# Designing a nanobody against a HigA antidote protein

The target is a HigA-family addiction module antidote protein from the Vibrio harveyi group.

Target sequence: MRSTKRKPCTVGEVLKLEFLEPLKISNADLAKAIGAHRNTVSNIINGKTALTSDLANKLAAALGNTPEFWLNIQHAVDVWDSKNTFEMTQKNIVPLVKLDSSMLAGGYALA

Starting nanobody, numbered sequentially along the chain: QVQLQESGGGLVQPGGSLRLSCAASGTDVRWTPLGWYRQAPGKERELVASILLTRFIDYAESVEGRFTISRDNVKNTLYLQMNSLKPEDTAMYYCRDEFSESWGQGTQVTVSS

Modelled complex:
Amino acid sequence: MRSTKRKPCTVGEVLKLEFLEPLKISNADLAKAIGAHRNTVSNIINGKTALTSDLANKLAAALGNTPEFWLNIQHAVDVWDSKNTFEMTQKNIVPLVKLDSSMLAGGYALA
Amino acid sequence: QVQLQESGGGLVQPGGSLRLSCAASGTDVRWTPLGWYRQAPGKERELVASILLTRFIDYAESVEGRFTISRDNVKNTLYLQMNSLKPEDTAMYYCRDEFSESWGQGTQVTVSS
């Protein structure tokens, strides 16, 4: 992850710039290798769909790295997106739970 | 668990050079976004340089052209080559594993005559 003010790179950007372009692998080649429709590959590259664990496994198998690599990249994007939208979401939802310091100190394992 | 150990700091005159090292364990520097940060007394910790794979390398404007981030995948070590050092580069320098958000202990760089 880069500075807190910049969106982290996406799975699609890493896939395209670090793997597909340097290795001269087309979207169709990748789709065939992982048993997916070309639209699946194109959607990931263009940021239209989020990475699933199944797709992470397939990318790792095809490209020779690990599913954790792809999942960690997606996780960083999801955290960044969440941080940038949470305040708006919070304004629109009535909390079911109110926690205060007395409840945490008095009742719950603070480990 | 990720552990990071910085070394290579020291006292250097303006215009001098240093190379910082960050030995990593519990993570693979090849596959992990890594960064160098610095914190001068009384200031917030700031990003100096970051690296992921080969194409995702960024530098703070204040150090661009003078500092170079790199890594050695065999030694599992991150580097920061610092050239043309200035007094304003004086700070504690930290490496960070951006996936685990783990920090090293830091290494002090002091640039003064």

All structures and changes in binding here are computed, not measured.

## P33Y + L53F

How does P33Y + L53F bind compared with the starting design?

It is predicted to bind about as well, so the start remains the working design. In the binder's CDR2, Phe53 keeps leucine's contacts with target Glu18 and Phe69 and adds Phe19, while binder Leu52 settles against target Ile73. Position 33 in CDR1 makes no lasting contact either way. The extra packing brings no clear gain.

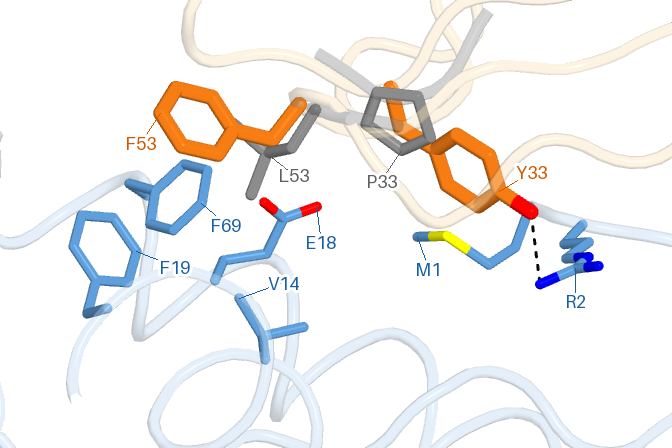
L53F and P33Y with target Glu18, Phe19 and Phe69, showing old side chains in gray, new ones in orange and target residues in blue. Each close-up shows one of several predicted models, with close polar atoms joined by dashes; the description keeps to bonds found in a majority of the models.

## W31Y + R55P + F99I

Is W31Y + R55P + F99I an upgrade?

No, it is a large predicted downgrade, with no reliable pose. In the working design, CDR1's Trp31 lies against target Phe19, Asn65 and Phe69, and CDR3's Phe99 against target Asn72 and Ile73. Both replacements are smaller. Binder Arg55 hydrogen-bonds to target Leu17's backbone and, through its own backbone, to Glu18; proline has no backbone NH to donate.

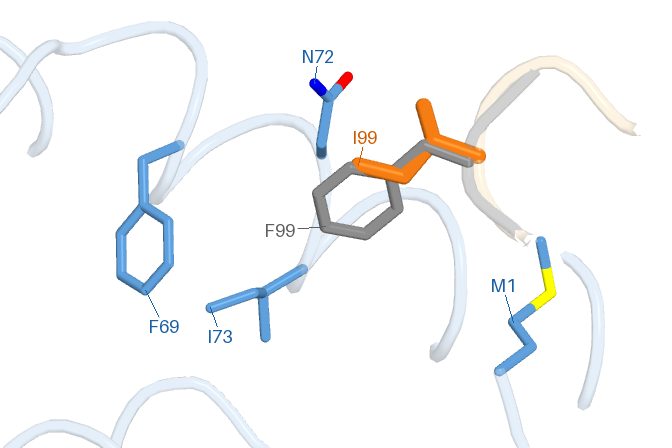
F99I laid onto the earlier pose, with target Phe69, Asn72 and Ile73.

## W31N + T54K + E101M

What would W31N + T54K + E101M do to affinity?

Predicted affinity falls sharply, and the placement becomes uncertain. Asparagine offers little of Trp31's broad ring surface. Lysine removes the hydroxyl of binder Thr54, which hydrogen-bonds to target Glu18 through both side chain and backbone. Binder Glu101 has no steady contact to lose.

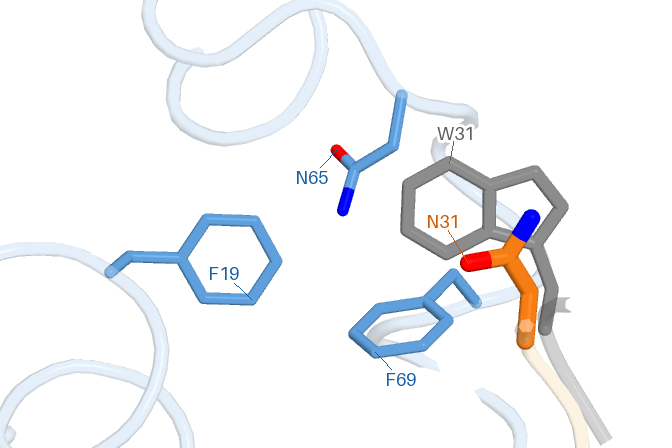
W31N with target Phe19, Asn65 and Phe69.

## R55F + F99Y

How does the R55F + F99Y variant bind?

It is expected to bind more weakly, and no dependable pose emerges. Phenylalanine cannot make binder Arg55's side-chain hydrogen bond to target Leu17, and Tyr99 brings a hydroxyl to a ring that rests on target Asn72 and Ile73. Either could be responsible.

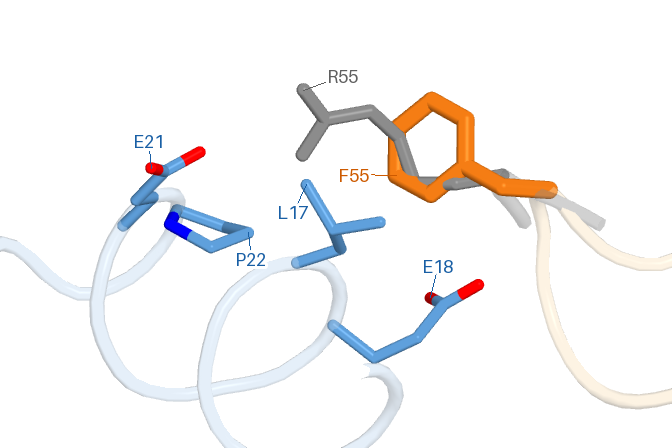
R55F with target Leu17 and Glu18.

## S50E + L53Y

Does S50E + L53Y improve on the working design?

No, it is a predicted step down, without a trustworthy pose. Binder Ser50 only grazes target Arg2, and an acid there brings no evident reward. Since phenylalanine is tolerated at 53, a ring alone seems harmless; tyrosine's hydroxyl near target Phe69, or the new charge at 50, may be the trouble.

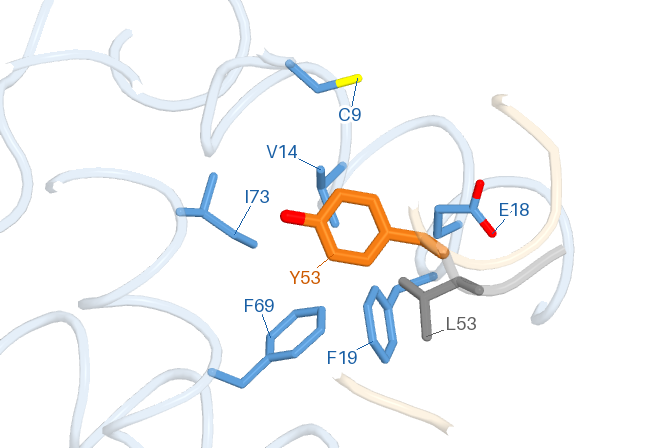
L53Y with target Glu18, Phe19 and Phe69.

## W31F + T54R

How would affinity compare with W31F + T54R?

Computed affinity is much lower, and the pose is unresolved. Phe31 stays aromatic but offers less surface to target Phe19 and Phe69. Arg54 could in principle pair with target Glu18, but it is far longer than the threonine that hydrogen-bonds there.

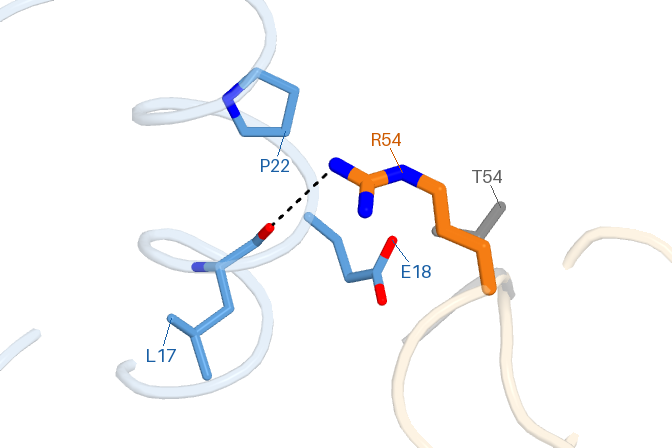
T54R with target Leu17, Glu18 and Pro22.

## S50Q + L52F + L53E

How well does S50Q + L52F + L53E bind?

It is predicted to bind less well, with no convincing placement. Glu53 puts an acid where leucine meets target Glu18 and Phe69, which may repel the first and suit the second poorly. Phe52 adds bulk where leucine brushes target Cys9, Val14, Glu18 and Phe69, and Gln50 lengthens a peripheral side chain.

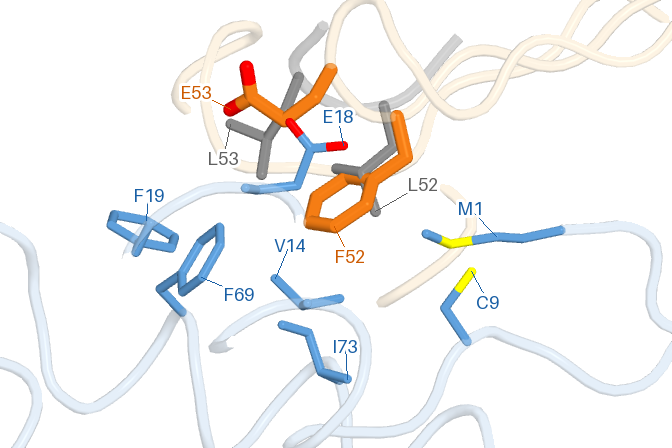
L52F and L53E with target Val14, Glu18 and Phe69.

## S50P + F56L

Is S50P + F56L a step up?

No, it is a steep drop in predicted binding, and the pose is in doubt. Binder Phe56 covers target Cys9, Glu13, Val14, Leu17 and Glu18, a patch that leucine may be too small to span. Proline at 50 could also distort the strand leading into CDR2.

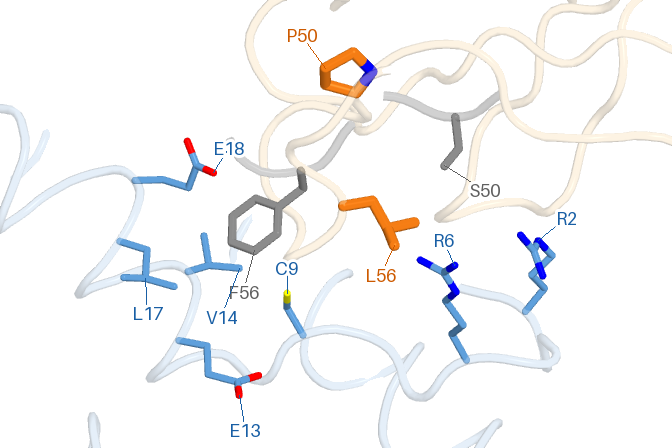
F56L and S50P with target Arg2, Cys9, Val14, Leu17 and Glu18.

## S50Q + L53I + F99S

Where would S50Q + L53I + F99S leave affinity?

Far lower, by prediction, with no settled pose. Serine removes the ring that binder Phe99 lays on target Asn72 and Ile73. Ile53 branches closer to the backbone than leucine and may fit differently against target Glu18 and Phe69. Gln50's share is unknown.

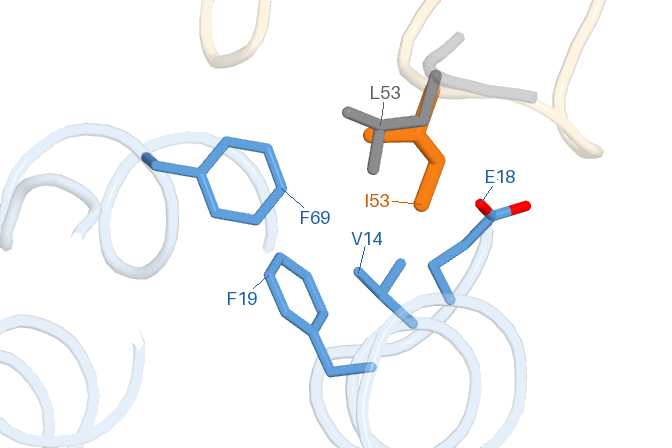
L53I with target Glu18, Phe19 and Phe69.

## S50Y + L53M

How does S50Y + L53M compare in binding?

It is predicted to bind more tightly and becomes the working design. Tyr50 rests against target Arg6, whereas serine only skims Arg2. Flexible Met53 retains target Glu18 and Phe69 and also reaches Phe19. Both add contact, so neither can take sole credit.

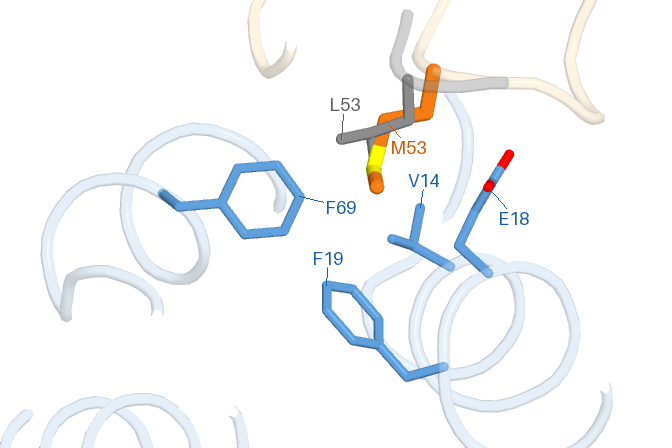
L53M with target Glu18, Phe19 and Phe69.

## V29I + M53L

Is V29I + M53L an upgrade?

No, it is a predicted sideways move and is not kept. Leu53 gives up target Phe19, and binder Arg55 stops packing against target Leu17. Position 29 in CDR1 has no steady contact before or after. This hints that Tyr50 matters more than Met53 to the previous gain, though Ile29 clouds the comparison.

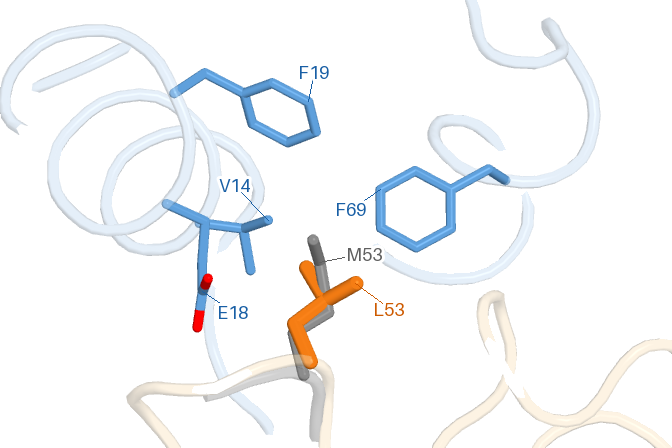
M53L with target Glu18, Phe19 and Phe69.

## Y50N + F99L

How would Y50N + F99L affect affinity?

Modelled affinity is lower. Asn50 loses tyrosine's contact with target Arg6, and Leu99 holds target Asn72 but no longer Ile73. Binder Leu52 picks up Ile73, apparently too little to make up for the two rings.

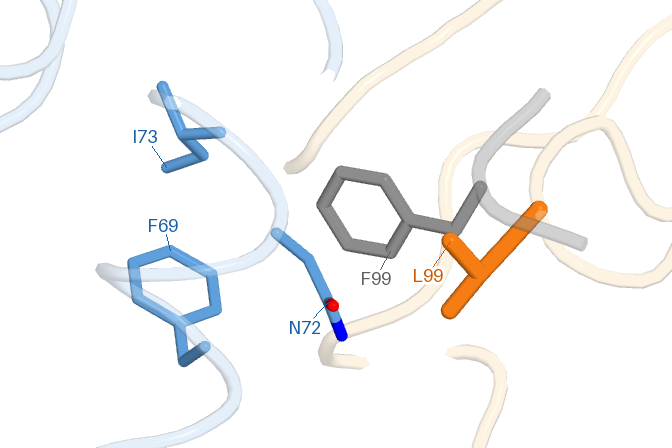
F99L with target Phe69, Asn72 and Ile73.

## V29I + P33R + T54S

How does the V29I + P33R + T54S variant bind?

It is expected to bind more tightly, and all three mutations are carried forward. Ser54 preserves both of threonine's hydrogen bonds to target Glu18, Arg33 lightly touches target Pro8 and Ala76, and Ile29 still makes no steady contact. The pose shifts: binder Leu52 now packs against target Phe69 and Ile73, while Tyr50 loosens from target Arg6. That reseating may explain the gain, but its cause is not isolated.

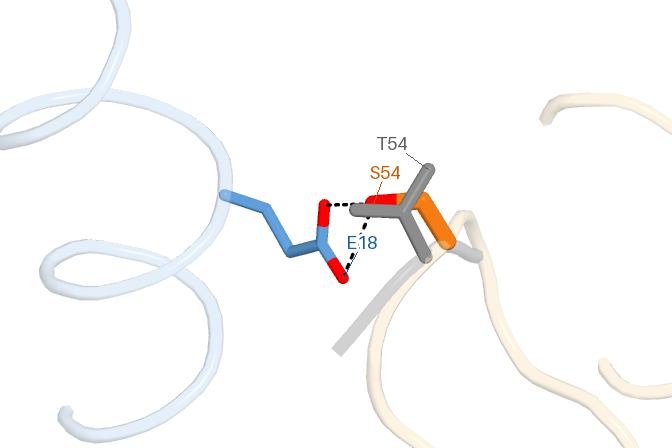
T54S with target Glu18.

## Y50L + D58S

Does Y50L + D58S improve binding?

Yes, it is a predicted upgrade and becomes the working design. Binder Asp58 forms salt bridges with target Arg2 and Arg6 in the starting design, but by now it and Tyr50 only skim the target's N-terminal stretch. Neither replacement makes a steady contact, so contacts do not explain the improvement.

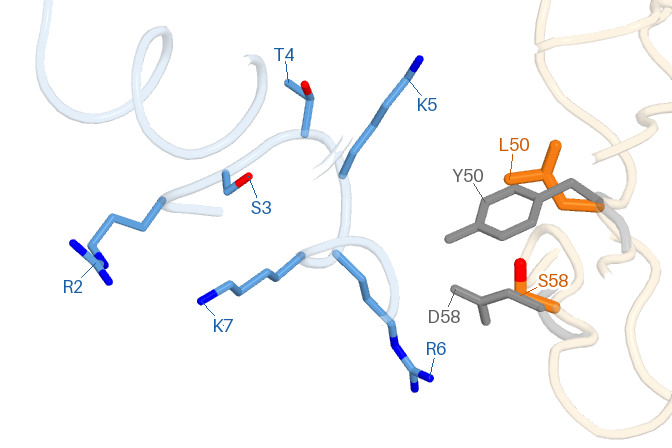
D58S and Y50L with target Arg2 through Lys7.

## W31I + S54Y + R55H

What affinity would W31I + S54Y + R55H have?

Much lower predicted affinity, with no credible pose. Isoleucine lacks Trp31's reach across target Phe19, Asn65 and Phe69. Bulky Tyr54 and shorter His55 replace two residues that hydrogen-bond to target Glu18, so two parts of the interface are disturbed at once.

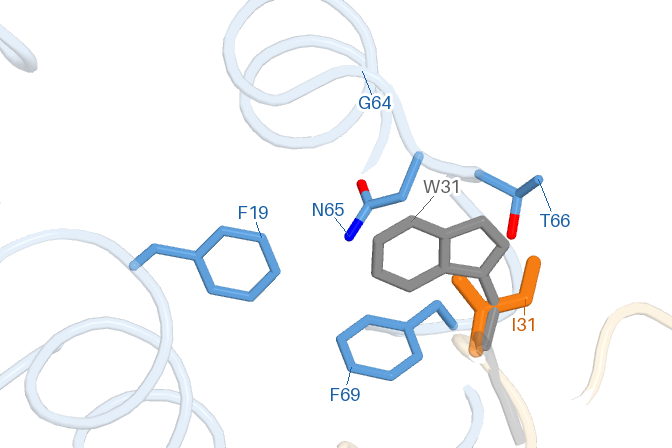
W31I laid onto the earlier pose, with target Phe19, Asn65 and Phe69.

## L52I + F99P

How does L52I + F99P bind relative to the working design?

It is predicted to bind far more weakly, with an uncertain pose. Binder Leu52 and Phe99 both lean on target Ile73. Isoleucine reshapes one contact, while proline removes the other's aromatic ring and may bend CDR3.

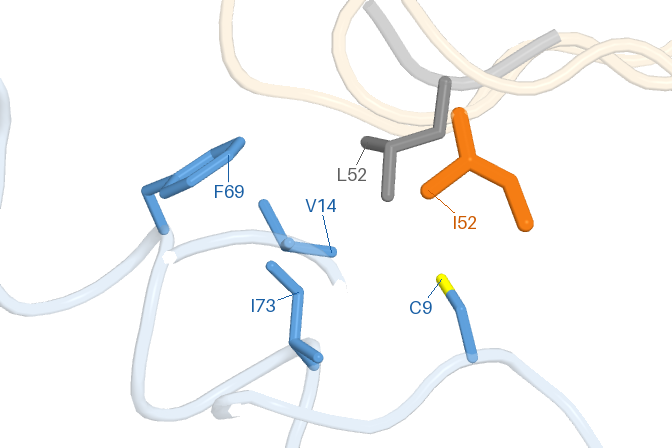
L52I laid onto the earlier pose, with target Phe69 and Ile73.

## M53W + F56K

Is M53W + F56K an improvement?

No, it is a major predicted downgrade, lacking a reliable pose. Lys56 puts a charge where phenylalanine covers target Cys9, Val14 and Leu17, and nearby Glu13 and Glu18 do not appear to compensate. Tryptophan may also be too large for Met53's place by target Phe19 and Phe69.

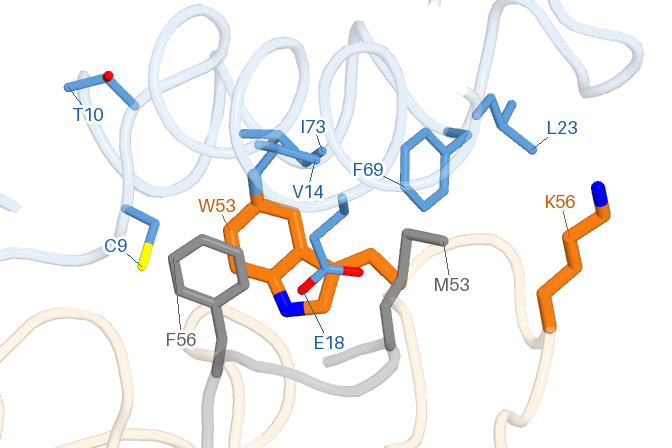
M53W and F56K with target Cys9, Val14, Glu18 and Phe69.

## S54T + R55S

How would affinity change with S54T + R55S?

Computed affinity drops steeply, and the binder cannot be placed with confidence. Threonine at 54 hydrogen-bonds to target Glu18 in earlier designs, so suspicion falls on Ser55, which lacks arginine's long chain for packing against Glu18. Threonine might, however, suit the shifted pose less well.

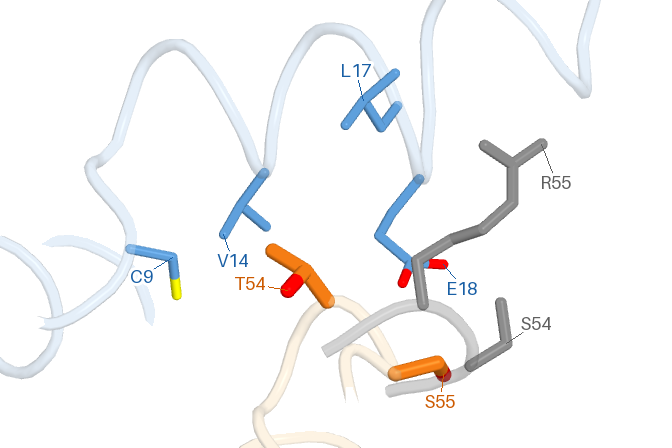
S54T and R55S laid onto the earlier pose, with target Leu17 and Glu18.

## T32K + R55Y + F99I

How does T32K + R55Y + F99I bind?

It is predicted to bind much more weakly, again without a dependable pose. Lys32 introduces charge where threonine grazes target Phe69. Tyr55 removes the positive charge beside target Glu18, and Ile99 lacks the flat ring that meets target Asn72 and Ile73.

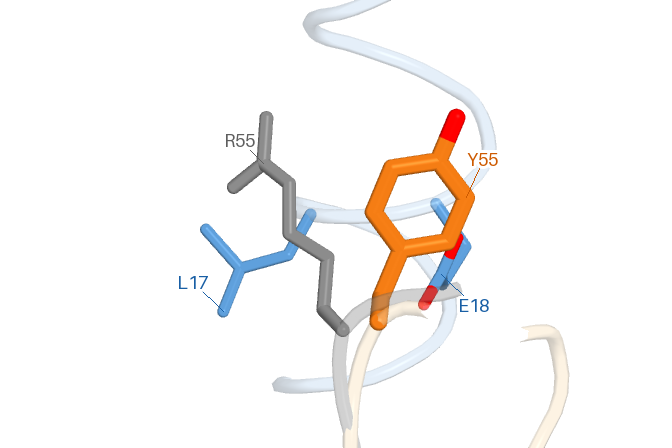
R55Y laid onto the earlier pose, with target Leu17 and Glu18.

## The final design

The best design carries V29I + P33R + S50L + L53M + T54S + D58S. It is predicted to bind far better than the start, with a confidently modelled interface.

Final sequence: QVQLQESGGGLVQPGGSLRLSCAASGTDIRWTRLGWYRQAPGKERELVALILMSRFISYAESVEGRFTISRDNVKNTLYLQMNSLKPEDTAMYYCRDEFSESWGQGTQVTVSS

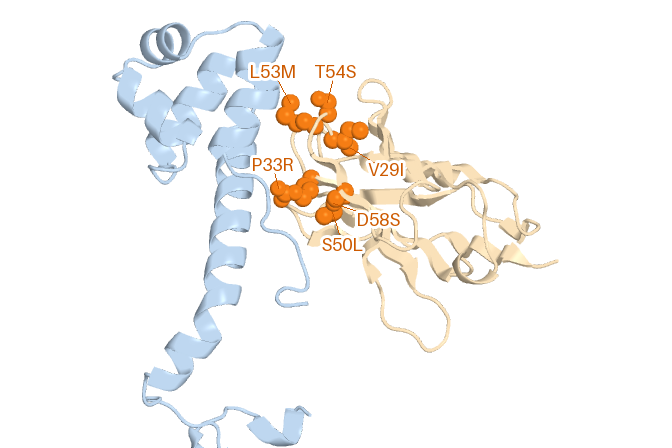
The final complex, with the target pale blue, the binder pale orange and side chains that differ from the start as orange spheres.

## What this target wants

The predictions favor three aromatic binder residues: Trp31 on target Phe19, Asn65 and Phe69; Phe56 on target Cys9 and the helix from Glu13 to Glu18; and Phe99 on target Asn72 and Ile73. They also favor a small hydroxyl side chain at 54 and arginine at 55, both engaging target Glu18. Leu52 and Met53 supply nonpolar packing around target Phe69, and position 53 tolerates leucine or phenylalanine too. Steady contact with the target's N-terminus from binder positions 50 and 58 appears dispensable.

The predictions argue against replacing Trp31, Arg55, Phe56 or Phe99, putting long or bulky side chains at 54, or making 53 polar. Every candidate that does so fares worse, although each carries several mutations, so the cost of any one remains an inference.